Student: The target is a transporter from Flexistipes, possibly just one domain of it.

Target sequence: MPGEKSLEKLLRFMNPSLGENEFIFCSLSGSGLSEYSYLSPEAAVLEEEGISLVISKNKADEHNLKYDTVFKKITLNVHSGLDAVGLTAIVSGKLYKENIPANMTAGFFHDHIFVPAQRAEEAMEALSKIKSEDL

Starting nanobody, numbered sequentially: QVQLQESGGGLVQPGGSLRLSCAASGFTFSDYLLRWYRQAPGEEREFVAFIAPIGDYTNYADSVKGRFTISRDNGKNTLYLQMNSLKPEDTAVYFCVAESINEPESWGQGTQVTVSS

Predicted structure:
Amino acid sequence: MPGEKSLEKLLRFMNPSLGENEFIFCSLSGSGLSEYSYLSPEAAVLEEEGISLVISKNKADEHNLKYDTVFKKITLNVHSGLDAVGLTAIVSGKLYKENIPANMTAGFFHDHIFVPAQRAEEAMEALSKIKSEDL
Amino acid sequence: QVQLQESGGGLVQPGGSLRLSCAASGFTFSDYLLRWYRQAPGEEREFVAFIAPIGDYTNYADSVKGRFTISRDNGKNTLYLQMNSLKPEDTAVYFCVAESINEPESWGQGTQVTVSS
Repeated sequence: MPGEKSLEKLLRFMNPSLGENEFIFCSLSGSGLSEYSYLSPEAAVLEEEGISLVISKNKADEHNLKYDTVFKKITLNVHSGLDAVGLTAIVSGKLYKENIPANMTAGFFHDHIFVPAQRAEEAMEALSKIKSEDL
Repeated sequence: QVQLQESGGGLVQPGGSLRLSCAASGFTFSDYLLRWYRQAPGEEREFVAFIAPIGDYTNYADSVKGRFTISRDNGKNTLYLQMNSLKPEDTAVYFCVAESINEPESWGQGTQVTVSS
């Protein structure tokens, strides 16, 4: 079972970092992602109901798009492949125990976590306290 | 409650022009993304044009680029489509469509445009 010790290394070196920018999540209709390039989306997912976008709050305000909840992005700086599965489970489990909403987004190199902006420092503190017992 | 009412359709000869209007009420118009769609008999609805809430960005279907111009007047709560150099292929019911983030699209009832000699 080599994954457990590898996961301990991933947790030790994940180095969560909190970005300064604020983001909103929205769903918009349309014929394709290119329609929304002017919003410079941070992330996009095609869904049956439409195109889900993560947009900076500044861009949303600039273009008069209304939103409810504002999020901040936490990046896990470790590069991971197979171990990302175990890392995702531990990270989301820790935030769940603290009752912090989390939206996980996998990048090619890093995992990213969007949390409510008002809970961002609390989320960072929770992640800093992940221990080997949480495995 | 979103209300959209299109007008300005009619019969026009090829090469002619029409200006469609869409009067909006029941919402804060300047917060909405706006589109025109069209539907020919027996066809699926087709995207025509898009305009962002403050009017700074527009996009068009390739079939209408250079001939159609979308615009909005946020002071009058009205969306427009100026249609020039009309072709028989442009014959369709034209729909005004309004969308706010995280809400379903709202559709007008449509206005008929017929291009024939």

All structures and outcomes here are computer predictions, with no lab measurement behind them.

Does D56S+N59R+I101F represent an improvement in binding?

Tutor: No, it is a predicted regression. The first two changes sit in the binder's CDR2 loop and the third in CDR3. Neither the start nor this mutant settles into a reliable pose, so contacts cannot explain the difference. The start remains the incumbent, the best design so far.

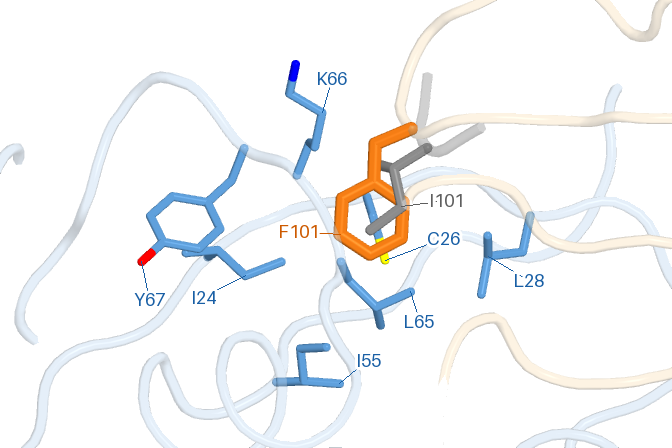
I101F near target Cys26, Leu28 and Leu65, with the old side chain gray, the new one orange and target residues blue. In every panel, a dashed line is a polar contact in that particular model; some don't hold up in repeat predictions, and the text doesn't count them.

Student: Does D31S+L33I+I101L make the binder stick better?

Tutor: Yes, predicted binding improves, and this becomes the incumbent. A defined pose emerges. In CDR1, Ser31 rests against target Lys66, and Ile33 against target Leu28 and Leu65. In CDR3, Leu101 meets those same leucines and target Cys26. The two aliphatic side chains plausibly fit this hydrophobic patch better in their new shapes, though no single change can take the credit.

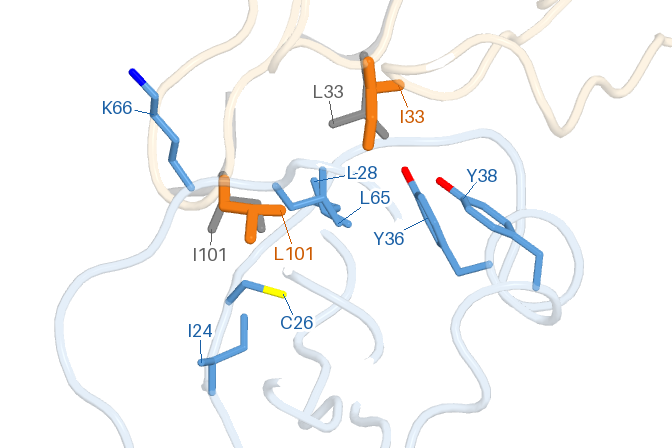
I101L and L33I near target Cys26, Leu28 and Leu65.

Student: Is S31L+Y57I+N102L expected to keep, gain or lose binding?

Tutor: It is likely to lose a great deal, and no dependable pose remains. In the incumbent, Ser31 touches target Lys66, CDR2's Tyr57 lies against target Tyr38, and CDR3's Asn102 hydrogen-bonds to the backbone of target Ser27. Aliphatic replacements give up both the aromatic pairing and that bond, and either loss could matter.

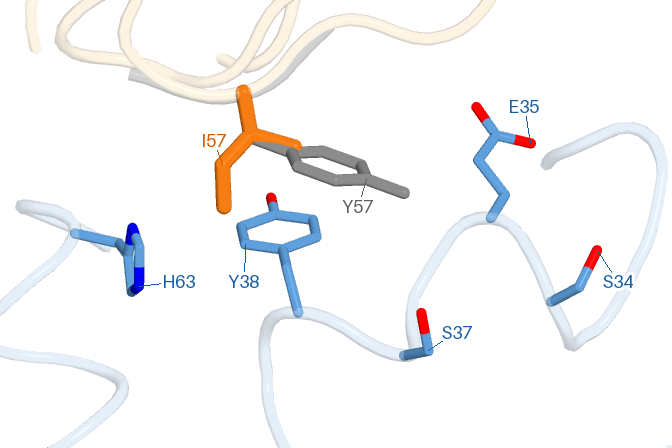
Y57I overlaid on the incumbent's pose, near target Ser34, Glu35 and Tyr38.

Student: Does D56S+E99D hurt binding?

Tutor: Yes, the prediction is worse and the pose becomes uncertain. Binder Asp56 hydrogen-bonds to target His63 in the incumbent, while CDR3's Glu99 lies along target Leu28 and bonds to both the side chain and backbone of target Ser29. Both replacements are shorter and may fall short of their partners, but this mutant cannot separate them.

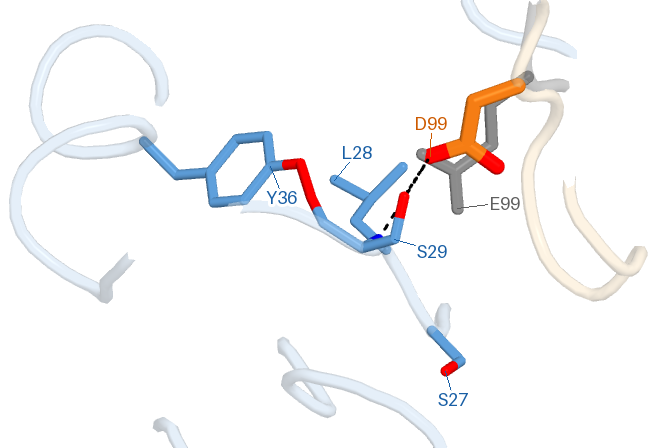
E99D near target Leu28, Ser29 and Tyr36.

Student: Tell me whether I33W affects binding.

Tutor: It seems to: predicted binding weakens sharply. Binder Ile33 nestles against target Leu28 and Leu65, whereas with tryptophan the model finds no convincing arrangement. The large, rigid indole is hydrophobic too, but probably too bulky for that space.

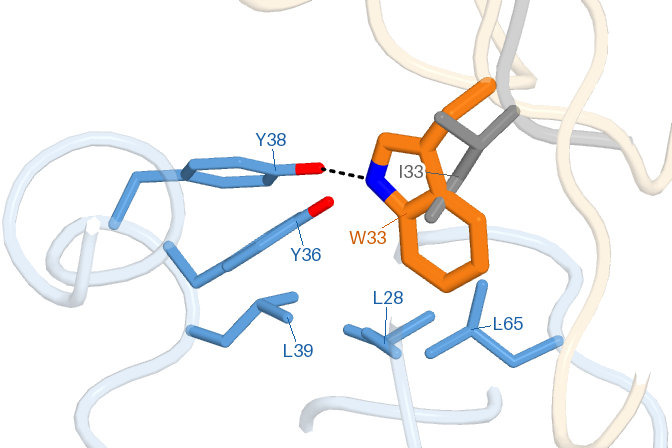
I33W near target Leu28, Tyr38 and Leu65.

Student: Is N102L an improvement?

Tutor: No, it is a large predicted regression, with no stable pose. Binder Asn102 touches target Cys26 and bonds to the backbone of target Ser27, both in a strand. Leucine is similar in size but has no amide, which suggests that this strand needs a polar partner. This change alone could account for the setback with S31L+Y57I+N102L.

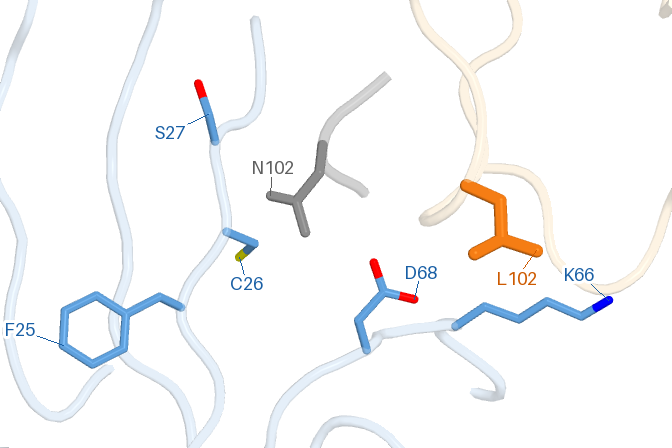
N102L overlaid on the incumbent's pose, near target Cys26 and Ser27.

Student: Does Y57T+N102I make it stick better?

Tutor: No, modelled binding is worse, and the placement is unreliable. Threonine removes the binder ring that lies on target Tyr38, and isoleucine, like leucine, offers no side-chain bond to the backbone of target Ser27. That fits a need for Asn102, although Y57T may contribute.

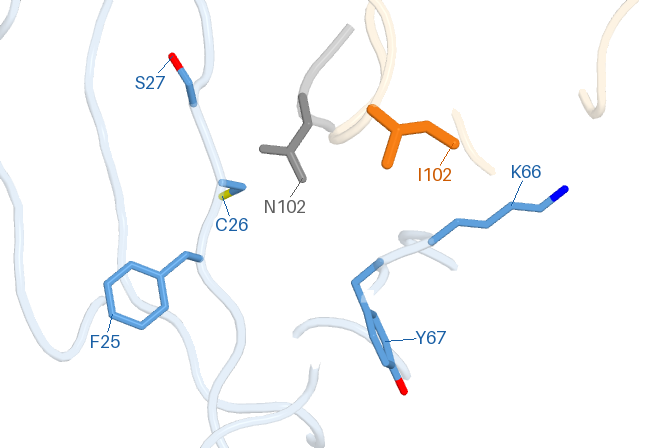
N102I near target Cys26, Ser27 and Lys66.

Student: Should T28M+R35I+E99N keep, gain or lose binding?

Tutor: It is likely to lose heavily, and the pose dissolves. Binder Thr28, in CDR1, has no consistent target contact. Binder Arg35, however, forms a salt bridge with target Glu35 and hydrogen bonds with target Ser29 and Tyr36. Isoleucine can do none of that, and asparagine takes charge and reach from binder position 99. Dismantling this polar network is the likely cause.

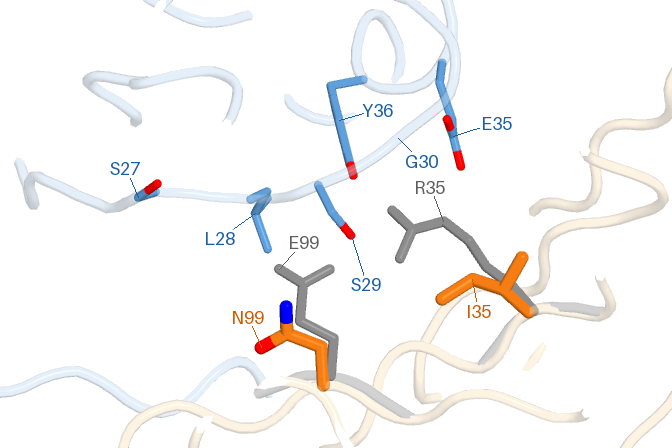
E99N and R35I overlaid on the incumbent's pose, near target Ser29, Glu35 and Tyr36.

Student: Does I33R hurt?

Tutor: Yes, the prediction is far worse, with no clear docking position. A long, charged side chain replaces the binder isoleucine beside target Leu28 and Leu65. Those leucines cannot compensate a buried charge, so this spot appears to favor something compact and nonpolar.

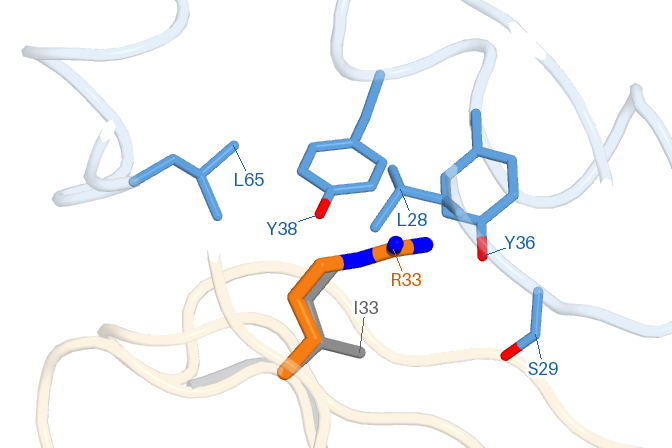
I33R overlaid on the incumbent's pose, near target Leu28, Tyr36 and Leu65.

Student: Tell me whether I33Y+F50Y+Y57F affects binding.

Tutor: It seems to: computed binding weakens and the pose is in doubt. CDR2's Phe50, which lies against target Glu35, Tyr36 and Tyr38, gains a hydroxyl, while binder Tyr57, beside target Tyr38, loses one. Given the tryptophan result, a ring crowding the target leucines from binder position 33 is a reasonable suspect, though not an isolated one.

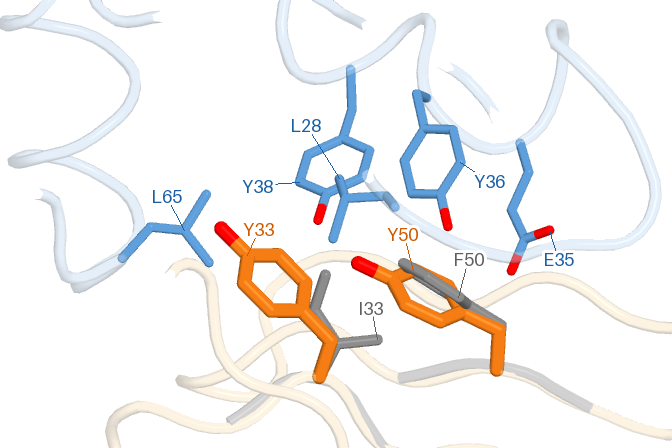
I33Y and F50Y overlaid on the incumbent's pose, near target Leu28, Tyr36 and Tyr38.

Student: Does T28Y+R35G+L101D represent an improvement?

Tutor: No, it is a major predicted regression, without a trustworthy pose. Binder Thr28 has no lasting contact to lose, but glycine removes Arg35's salt bridge to target Glu35. Aspartate also puts a charge where binder Leu101 covers target Cys26, Leu28 and Leu65. Either could be costly.

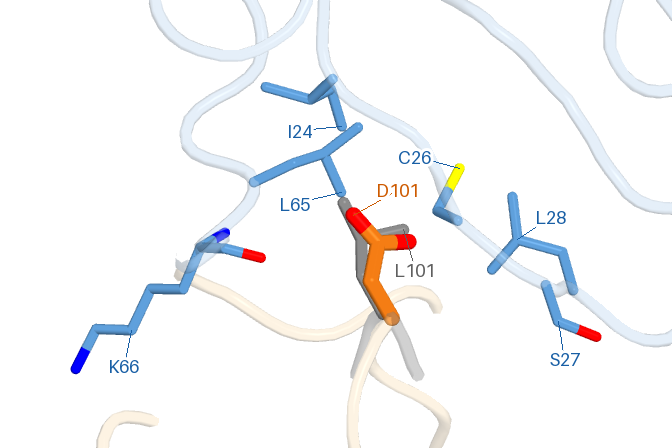
L101D overlaid on the incumbent's pose, near target Cys26, Leu28 and Leu65.

Student: Does E105L make it stick better?

Tutor: Yes, predicted binding improves, making this the incumbent. CDR3's Glu105 both touches and hydrogen-bonds to target Ser29, while leucine keeps only the packing. Binder Phe50 also loses its contact with target Glu35. These losses don't explain a gain, though removing a negative charge near binder Glu99 might help.

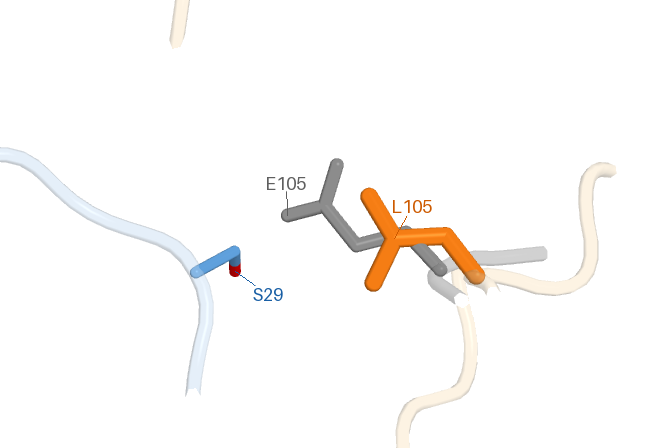
E105L beside target Ser29.

Student: Is A52E+P53Y+N59R expected to keep, gain or lose binding?

Tutor: It is likely to lose substantially, with no settled pose. All three changes enlarge CDR2 side chains. In the incumbent, Ala52 sits against target Tyr38, Pro53 against target Leu65, and Asn59 only grazes target Glu35. Arginine could in principle pair with that glutamate, but crowding at the two closer contacts may outweigh any benefit.

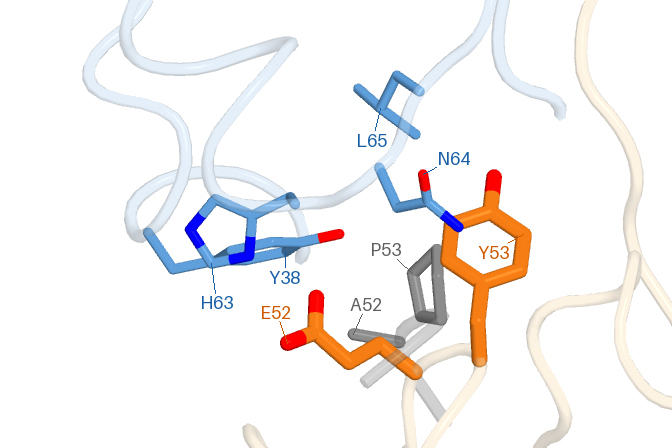
P53Y and A52E near target Tyr38, His63 and Leu65.

Student: Does I33P+E99I hurt?

Tutor: Yes, modelled binding falls steeply and the pose is lost. Proline may distort the binder backbone where Ile33 meets target Leu28. Isoleucine at binder position 99 might still cover that leucine, but cannot make glutamate's hydrogen bonds to target Ser29. Their shares of the damage are unknown.

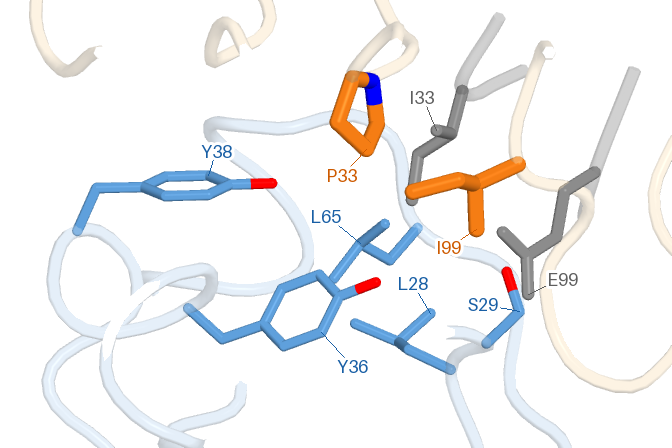
E99I and I33P near target Leu28, Ser29 and Leu65.

Student: Tell me whether Y57M+L101Y+N102Y affects binding.

Tutor: It seems to: the prediction weakens greatly, leaving no credible pose. In this incumbent, Tyr57 contacts target Tyr38 and bonds to the backbone of target Ser34, and methionine has neither its ring nor its hydroxyl. The two new CDR3 tyrosines may also be too large where Leu101 fits the hydrophobic patch and Asn102 pairs with target Ser27.

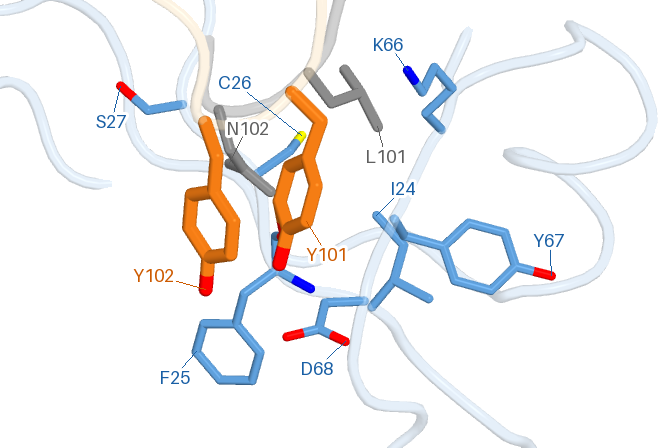
L101Y and N102Y near target Cys26, Ser27 and Lys66.

Student: Is E99D an improvement on the incumbent?

Tutor: No, it is a large predicted regression, and the placement becomes uncertain. Aspartate keeps the charge but is one methylene shorter. Binder Glu99 apparently needs its full length to lie along target Leu28 and reach target Ser29. This change may also explain the earlier loss with D56S+E99D.

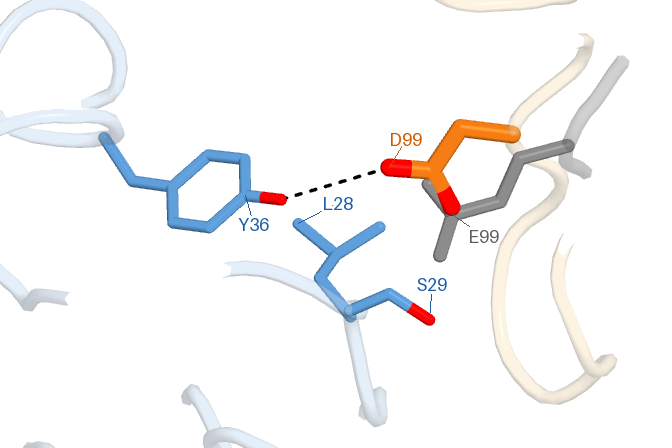
E99D near target Leu28, Ser29 and Tyr36.

Student: Does F50L+P53A make it stick better?

Tutor: Yes, computed binding improves, and both changes enter the incumbent. Phe50 contacts target Tyr36 and Tyr38, whereas Leu50 only brushes target Glu35. Pro53 rests on target Leu65, whereas Ala53 just skims it and target His63.

Elsewhere, binder Ser31 gains a hydrogen bond to the backbone of target Asn64, and binder Glu99 now touches and bonds to target Tyr36. Binder Ile33 leaves target Leu28, and binder Arg35 and Asp56 lose bonds to target Ser29 and His63, respectively. Smaller CDR2 side chains may let the binder reseat, but neither change is tested alone.

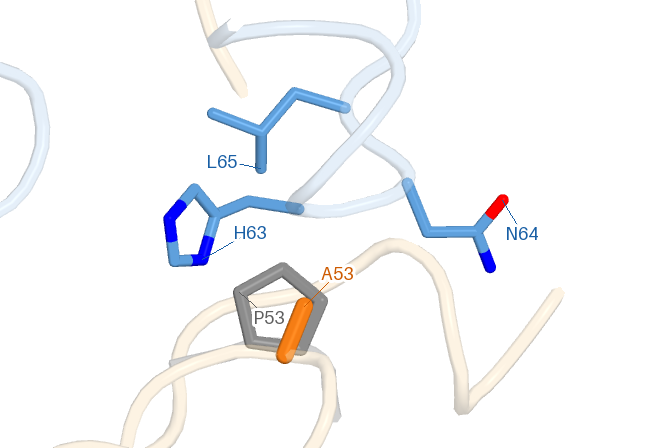
P53A near target His63, Asn64 and Leu65.

Student: Should L34M+I54T+D56S keep, gain or lose binding?

Tutor: It is likely to gain, and it becomes the incumbent. Binder position 34, in CDR1, makes no regular target contact with either side chain. In CDR2, Thr54 keeps isoleucine's contact with target His63 and adds target Asn64, while Ser56, like the aspartate, hardly reaches His63. Binder Ser30 loses a bond to target Asn64. A small polar threonine may suit this polar edge, but the credit is shared. D56S, present in two earlier losses, is evidently tolerated here.

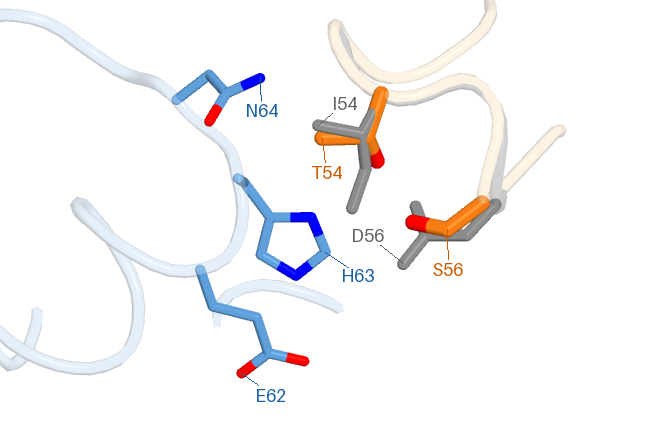
I54T and D56S near target Glu62, His63 and Asn64.

Student: Which design is best overall?

Tutor: This last incumbent, which carries D31S+L33I+L34M+F50L+P53A+I54T+D56S+I101L+E105L. Its predicted binding is far better than the start's, though confidence in the modelled interface is only moderate.

Final sequence: QVQLQESGGGLVQPGGSLRLSCAASGFTFSSYIMRWYRQAPGEEREFVALIAATGSYTNYADSVKGRFTISRDNGKNTLYLQMNSLKPEDTAVYFCVAESLNEPLSWGQGTQVTVSS

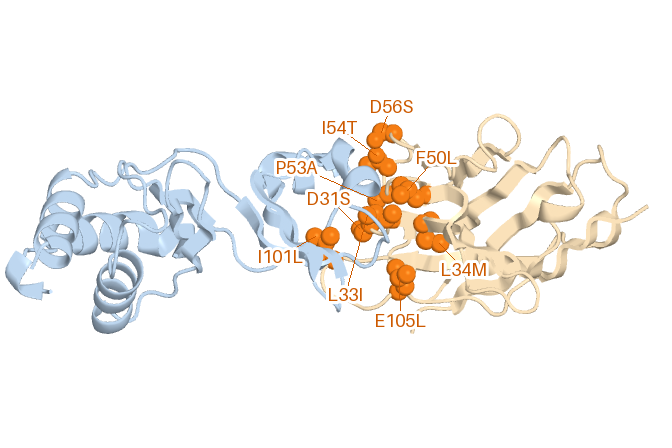
The whole final complex, with the target pale blue, the binder pale orange and side chains that differ from the start as orange spheres.

Student: What does this target want from a binder?

Tutor: The predictions favor moderately sized aliphatic side chains on its hydrophobic patch: binder Leu101 on target Cys26, Leu28 and Leu65, and binder Ile33 on Leu65. Around that patch they favor precise polar partners. Binder Asn102 bonds to the backbone of target Ser27, and binder Glu99 reaches the backbone of target Ser29 and the side chain of target Tyr36. Binder Arg35 pairs with target Glu35 and Tyr36, though it is never changed alone.

At the edges, the favored design places Ala52 and Tyr57 against target Tyr38, Leu50 against target Glu35, and small polar Ser31 and Thr54 along the target's stretch from His63 to Lys66. These choices rest on combined changes or contacts alone, whereas Leu105, beside target Ser29, is predicted to help by itself.

The predictions argue most clearly against bulk or positive charge at binder position 33, shortening Glu99, and making Asn102 hydrophobic. More tentatively, they disfavor removing Arg35, putting a charge or ring at binder position 101, and enlarging binder positions 52 and 53.